Designing a minibinder for a NOT2/NOT3/NOT5 C-terminal domain

How can a small helical protein grip a surface that mixes aromatic and aliphatic side chains with charged ones? It must shelter the oily groups from water without leaving polar groups buried and unpaired. That is the problem at this site on a eukaryotic NOT2/NOT3/NOT5 C-terminal domain-containing protein.

Target sequence: MENAYPTPSYYPEEPQKTYENPEIFKKYDVDTLFFIFYYQQGTYQQYLAARELKRQSWRFHKKYYTWFQRLEEPKQITEEYEQGTYIYFDYEGLWCKRKKTEFKFEYCYLEDADLD

Starting binder, 94 residues: SDEELEEFRERLRRIFSRLGPPPPEAERLVRLIVKLYEKIVRLAEKAKDAEDDEFEREEIEVLFEAFAQIFERAGLSREDIDRLIRAFFAAYDQ

This is the structural model for those sequences.
Amino acid sequence: MENAYPTPSYYPEEPQKTYENPEIFKKYDVDTLFFIFYYQQGTYQQYLAARELKRQSWRFHKKYYTWFQRLEEPKQITEEYEQGTYIYFDYEGLWCKRKKTEFKFEYCYLEDADLD
Amino acid sequence: SDEELEEFRERLRRIFSRLGPPPPEAERLVRLIVKLYEKIVRLAEKAKDAEDDEFEREEIEVLFEAFAQIFERAGLSREDIDRLIRAFFAAYDQ
């Protein structure tokens, strides 16, 4: 019996050779988080990427289907929206962060589900 | 570096033209893959300088999975994707 074999495990336990450790997501560059969010849809990794983006103060806008982050404190805040200068991620065009001034972020479009 | 990037971009354009995606979608995919390439190269350079490069290698693997997903949406087989990834590494090592 011999000899140790280098690969004793059977087949199914590693189909997602993945970064399932939530703590490593805190170390990823935000660009990597966006790649995971948009190109690994329906996976646990997408969920972890979204959670980390929210932890870094990104908020998902359901109408534009992308992430926004306050660049500065909003100039106006009401019960229905906030307005100011934001950074958003341009996933459909240049795949980069872009600035949007005087933007009204309406809370009806805010995705705020707890992802814990 | 800039010359290698442009050569890589042209190689990608030829590949996508053979696969038949619409031109605007093909250009978007080329742009996306070029950005992914640039990120991987930057991480690989960082890993050369690091005492412990395990994180950089993990992030590179994540980016290669995104790479594969982009090509799968364009209609490439896994074998073609693996071939492109190996060519990608060859361009990086030059």

Every structure and binding outcome here is computed, and none is measured. Each variant edits the reference, the best binder so far. The first reference is the starting binder, which has no reliably predicted position on the target.

Could p.Ala66Pro and p.Ile70Val boost the binder's affinity? Result: No, they likely reduce it. Neither version docks convincingly, so contacts offer no explanation. Both edits lie in helix 3, which proline may disrupt because it lacks a backbone NH.

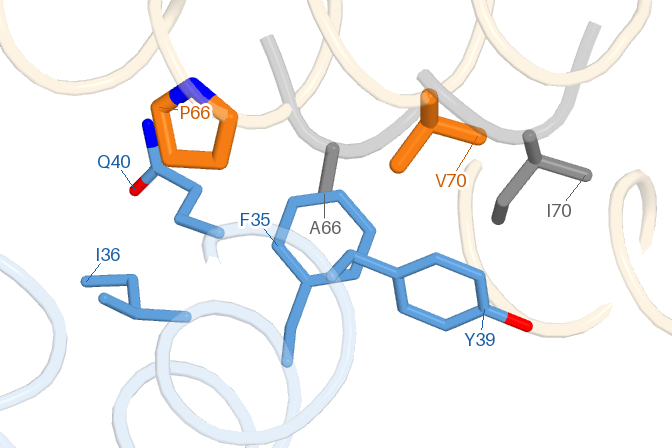
Edits p.Ala66Pro and p.Ile70Val with target Phe35, Ile36, Tyr39 and Gln40; old side chains are gray, new ones orange and target residues blue. Only one of the repeated predictions is pictured each time, with dashes for its possible hydrogen bonds; the description keeps to bonds found in a majority of the models.

For the p.Arg31Gln, p.Phe55Trp and p.Glu59Leu variant, which way does binding move? Result: Downward, by prediction. Removing charges from helices 2 and 3 and enlarging an aromatic ring leaves the placement uncertain, with no dependable contacts to interpret.

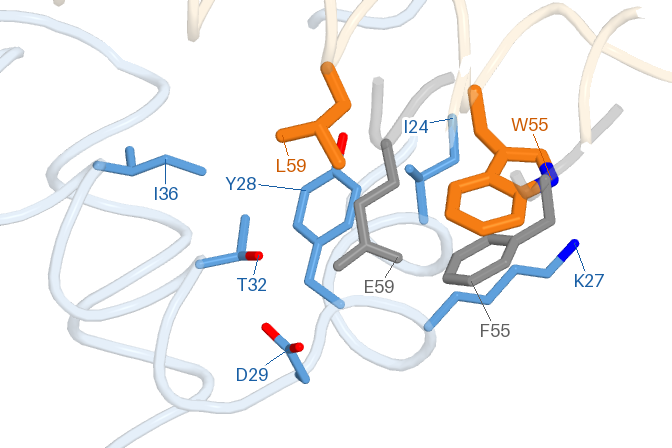
Edits p.Glu59Leu and p.Phe55Trp with target Ile24, Lys27, Tyr28, Asp29 and Thr32.

Do p.Glu59Asp, p.Ile70Val and p.Arg73Glu make the binder stickier? Result: No, less sticky in the model. Helix 3 has two side chains shortened and a charge reversed, but without a credible complex the cause stays unknown.

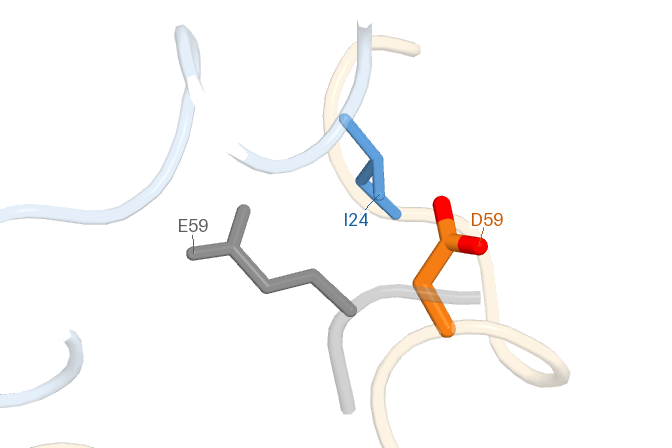
Edit p.Glu59Asp with target Ile24, the old binder overlaid on the new pose.

Could p.Leu32Val and p.Arg78Pro strengthen binding? Result: Yes, they likely do, and this variant becomes the reference. A credible complex emerges, with Val32 in helix 2 nestled against target Phe35, Tyr39 and Trp95. Compact valine may fit these rings better than leucine. Pro78 in helix 4 makes no lasting target contact, though it could contribute indirectly.

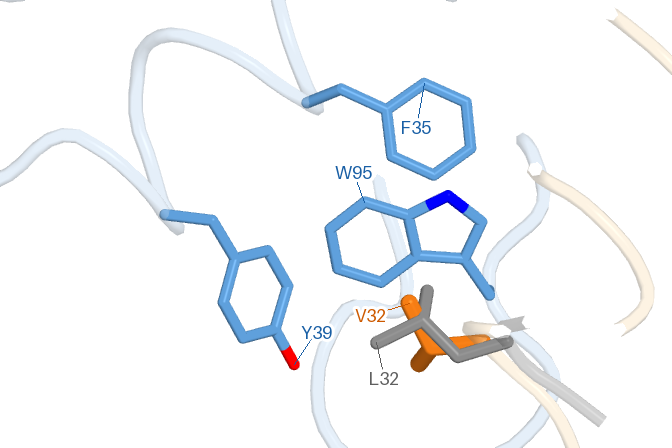
Edit p.Leu32Val with target Phe35, Tyr39 and Trp95, the old binder overlaid on the new pose.

Which way does binding go with p.Leu36Phe and p.Arg86Lys? Result: Downward, as modelled. In helix 2, Phe36 meets target Phe35 just as leucine does, while position 86 stays off the interface. Binder Ala66 gains contact with target Gln40, but binder Glu59 loses its hydrogen bond to the target's Asp29 backbone, a possible cost.

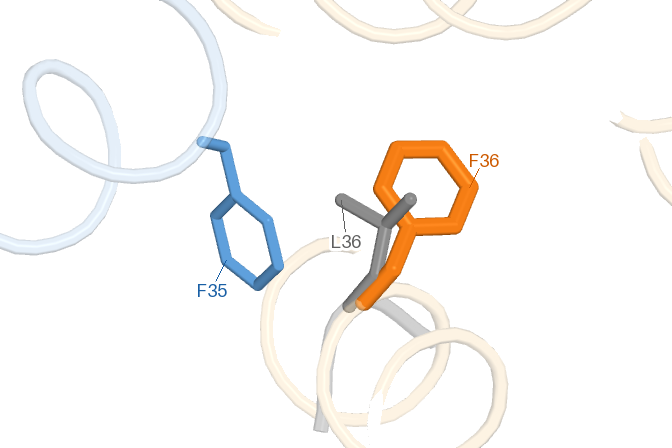
Edit p.Leu36Phe with target Phe35.

Is the binder stickier with p.Val32Leu, p.Phe55Met and p.Phe89Trp? Result: No, it is predicted to be far less sticky. The binder no longer docks reliably, forfeiting Val32's aromatic contacts and those of Phe55 with target Ile24, Lys27 and Tyr28. Leucine at 32 again accompanies uncertain docking, though the other edits may share responsibility.

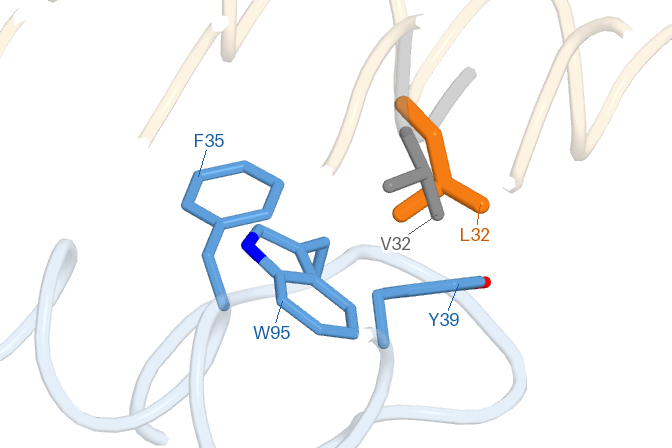
Edit p.Val32Leu with target Phe35, Tyr39 and Trp95.

Could p.Phe55His and p.Glu58Ala raise affinity? Result: Yes, they likely raise it, giving a new reference. In helix 3, His55 keeps only phenylalanine's contact with target Lys27. Ala58 grazes target Ile24, as glutamate does, and also Tyr28. Binder Lys35 gains a hydrogen bond to the target's Trp95 backbone. That bond, or less bulk near the interface, may explain the improvement.

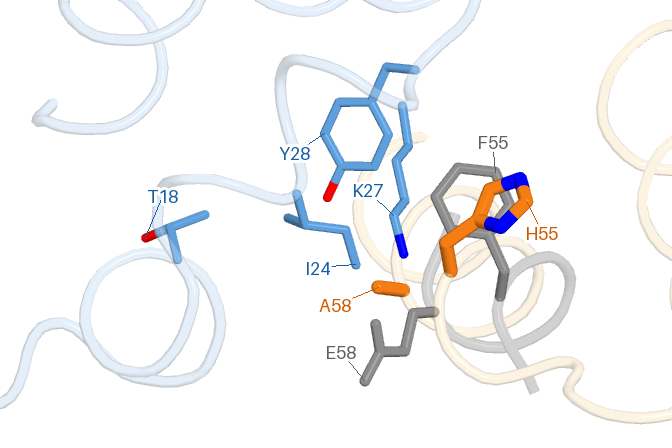
Edits p.Phe55His and p.Glu58Ala with target Thr18, Ile24, Lys27 and Tyr28.

For p.Arg28Phe, p.Lys35Asn and p.Arg73His, in which direction does binding change? Result: Sharply downward, by prediction, and the binder shifts. In helix 2, Phe28 adds target Gly93 to arginine's Glu92 contact, but Asn35 loses lysine's hydrogen bonds to the target's Leu94 and Trp95 backbone. In helix 3, His73 gives up arginine's backbone bond to target Tyr38 and its contact with Tyr39. The shorter donors may lack reach.

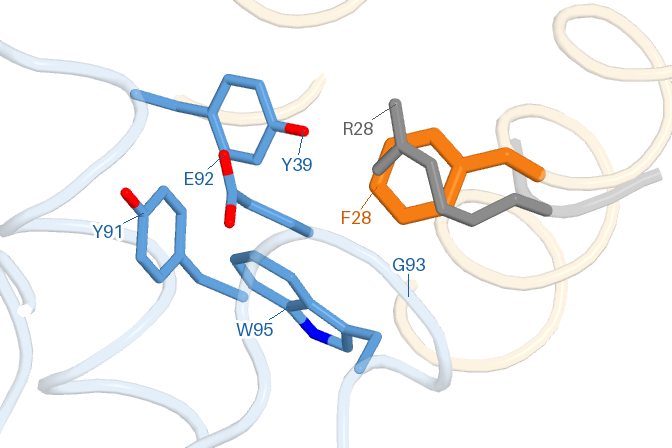
Edit p.Arg28Phe with target Tyr91, Glu92, Gly93 and Trp95, the old binder overlaid on the new pose.

Do p.Val32Met, p.Leu36Phe, p.His55Val and p.Leu63Tyr make the binder stickier? Result: No, far less sticky in the model. Met32 keeps target Tyr39 but loses Trp95, which binder Phe36 now reaches. Val55 still meets target Lys27, and Tyr63 adds a hydrogen bond to target Thr32. However, binder Arg28, Arg31 and Lys35 lose interactions with target Glu92, Gly93 and Trp95, respectively. Extra bulk may pry helix 2 from that stretch.

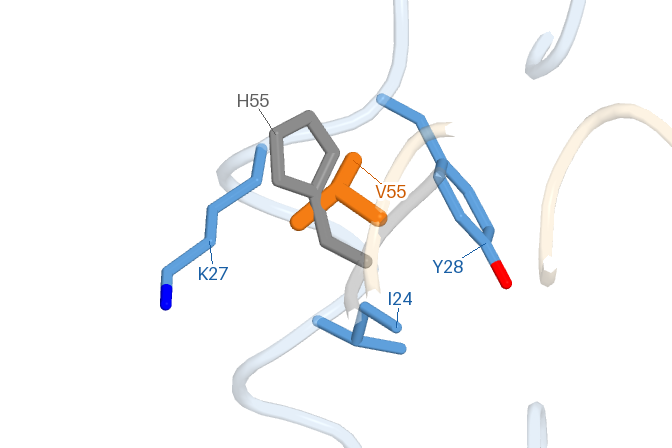
Edit p.His55Val with target Ile24, Lys27 and Tyr28.

Could p.Ala66Ile, p.Gln69Glu and p.Ala90Gly boost binding? Result: Yes, they likely boost it, and the reference takes all three. Where alanine only skims the surface, Ile66 sits against target Phe35, Ile36, Tyr39 and Gln40. Glu69 loosens contact with target Tyr39, and loop residue Gly90 stays clear. Binder Lys39 gains target Asp31, while binder Lys35 loses its backbone bonds and Leu63 leaves target Thr32. Filling a hydrophobic gap plausibly outweighs these losses.

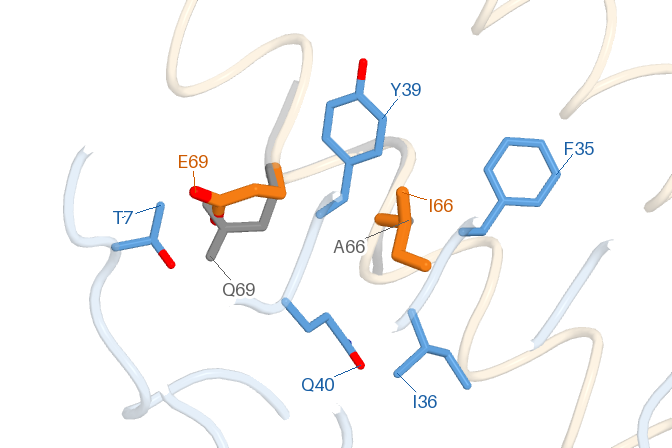
Edits p.Ala66Ile and p.Gln69Glu with target Phe35, Ile36, Tyr39 and Gln40, the old binder overlaid on the new pose.

Which way do p.Val32Phe, p.Glu59Asp and p.Ala68Gly move binding? Result: Downward, as computed. Phe32 adds target Phe35 to valine's current partners, and Asp59 preserves glutamate's hydrogen bonds to target Thr32 and the Asp29 backbone. Yet the binder shifts, gaining contact with target Tyr10 while binder Glu65 and Ile66 lose target Gln40. The larger ring may displace it, or Gly68, off the interface, may loosen helix 3.

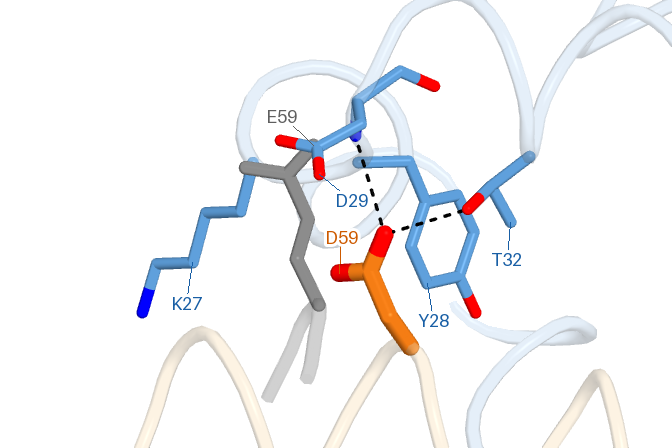
Edit p.Glu59Asp with target Lys27, Tyr28, Asp29 and Thr32.

Do p.Val62Met and p.Asp82Glu add stickiness? Result: No, the binder is predicted to be about equally sticky, so the reference stands. In helix 3, Met62 retains valine's contact with target Ile36 and reaches Gln45. Glu82 in helix 4 brushes target Pro8 and Tyr10, and binder Leu63 regains target Thr32. These extra contacts bring no evident benefit.

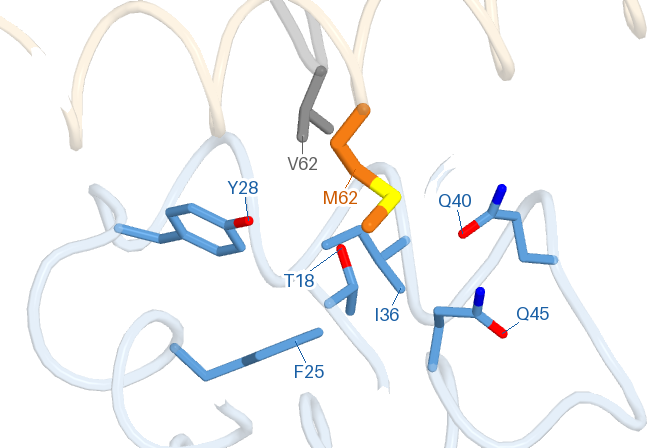
Edit p.Val62Met with target Phe25, Tyr28, Ile36 and Gln45.

Could p.Lys35Pro and p.Ile66Arg improve affinity? Result: No, they likely reduce it greatly. Reliable docking disappears, along with Lys35's contact with target Trp95 and Ile66's hydrophobic seat. Proline may distort helix 2, and arginine would bring charge into a largely nonpolar patch; either could suffice.

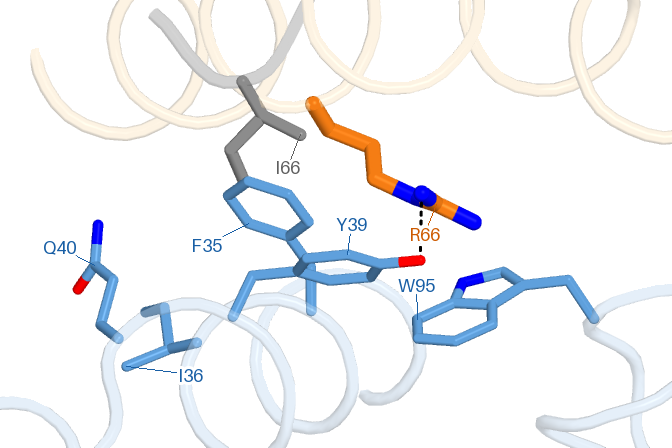
Edit p.Ile66Arg with target Phe35, Ile36, Tyr39 and Gln40.

For the p.Phe8Leu, p.Glu56Leu, p.Val62Met and p.Glu65Gln variant, which way does binding change? Result: Upward, by prediction, making this the reference. Neither new leucine engages the target, and Met62 keeps target Ile36. Gln65 trades glutamate's hydrogen bond to target Gln40 for glancing contacts with Lys17 and Gln40. Binder Val32 regains target Phe35, Leu63 regains target Thr32, and Arg73 hydrogen-bonds to the target's Tyr39 backbone. Better overall seating seems plausible, but no single edit can claim it.

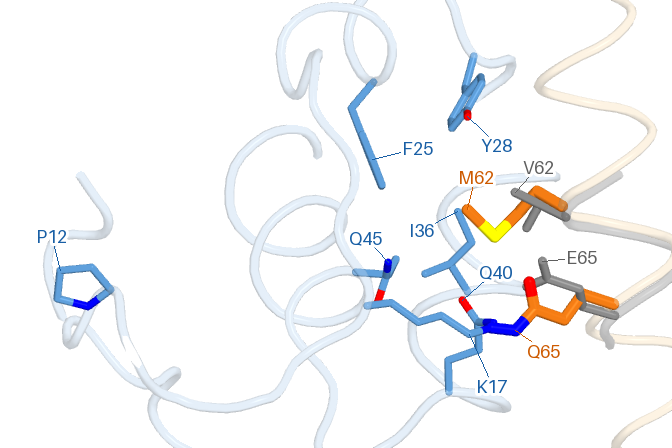
Edits p.Val62Met and p.Glu65Gln with target Lys17, Tyr28, Ile36 and Gln40.

Is the binder stickier with p.Arg31Ile and p.Arg73Lys? Result: No, about equally sticky in the model, and neither edit is kept. Ile31 exchanges a hydrogen bond to the target's Gly93 backbone for contact with Leu94. Lys73 loses the backbone bond to target Tyr39 and only grazes that residue. Either these bonds matter little or the new nonpolar contact compensates.

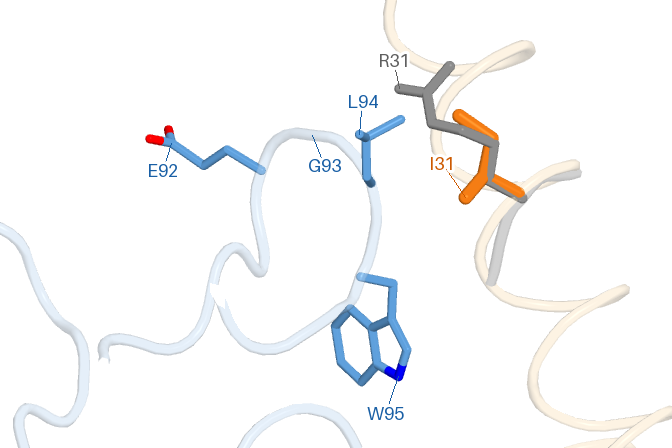
Edit p.Arg31Ile with target Glu92, Gly93, Leu94 and Trp95.

Could p.Ile33Leu and p.Ala50Glu tighten binding? Result: No, it likely stays level, leaving the reference unchanged. Position 33 in helix 2 and position 50 in a loop make no sustained target contact before or after, which fits the outcome.

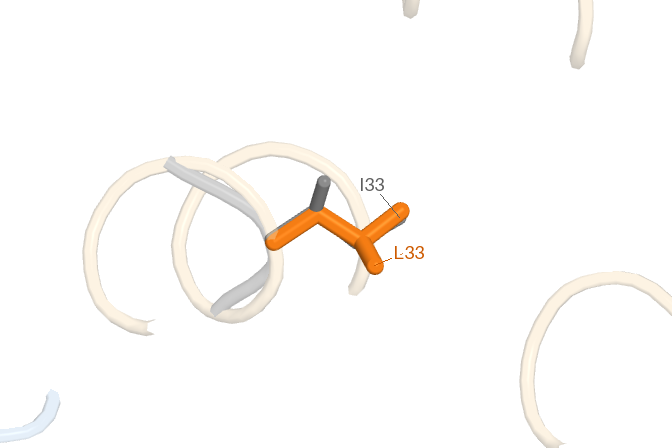
Edit p.Ile33Leu, with no target residue near enough to draw.

Which way does binding go with p.Arg28Asn, p.Arg31Trp, p.Met62Leu and p.Arg73Met? Result: Downward, as modelled. Asn28 replaces arginine's contact with target Glu92 with a bond to its backbone. Trp31 and Met73 swap hydrogen bonds for contacts with target Leu94 and Tyr39. Leu62 keeps target Ile36 and adds Tyr28 and a backbone bond to Gln16. The binder shifts, bringing its Leu12 and Phe16 onto the target. Losing three arginines beside an acidic surface may hurt, but the contacts do not settle this.

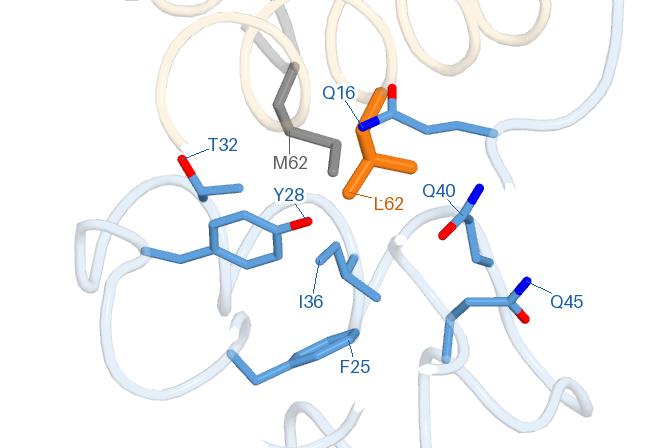
Edit p.Met62Leu with target Gln16, Tyr28, Ile36 and Gln45.

The best design overall comes from the p.Phe8Leu, p.Glu56Leu, p.Val62Met and p.Glu65Gln variant, and also carries p.Leu32Val, p.Arg78Pro, p.Phe55His, p.Glu58Ala, p.Ala66Ile, p.Gln69Glu and p.Ala90Gly. It has a confidently modelled interface and far better predicted binding than the start.

Its sequence: SDEELEELRERLRRIFSRLGPPPPEAERLVRVIVKLYEKIVRLAEKAKDAEDDEHLRAEIEMLFQIFAEIFERAGLSPEDIDRLIRAFFGAYDQ

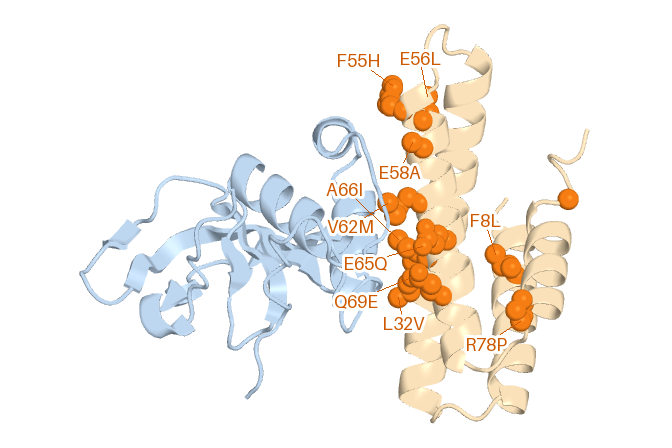
The final complex, with the target pale blue, the binder pale orange and side chains that differ from the start as orange spheres.

What does this target want? The predictions favor aliphatic side chains from binder helices 2 and 3 against target Phe35, Ile36, Tyr39 and Trp95: compact valine at 32 and isoleucine at 66, supported by Leu36, Met62, Leu63 and Ile70.

Around this core they favor polar partners. Binder Lys39 forms salt bridges with target Asp29 and Asp31, and binder His55 rests on target Ile24 and Lys27. Binder Glu59 hydrogen-bonds to target Thr32 and the Asp29 backbone despite the nearby like charge. Long basic side chains at binder 28 and 35 lie against target Glu92 and Trp95, while the arginines at 31 and 73 appear more negotiable.

The predictions argue against larger residues at 32 or 36, arginine at 66, proline within the contacting helices, and replacing several basic residues together. Because the edits always come in groups, each preference is an inference, and extra contacts alone do not ensure better predicted binding.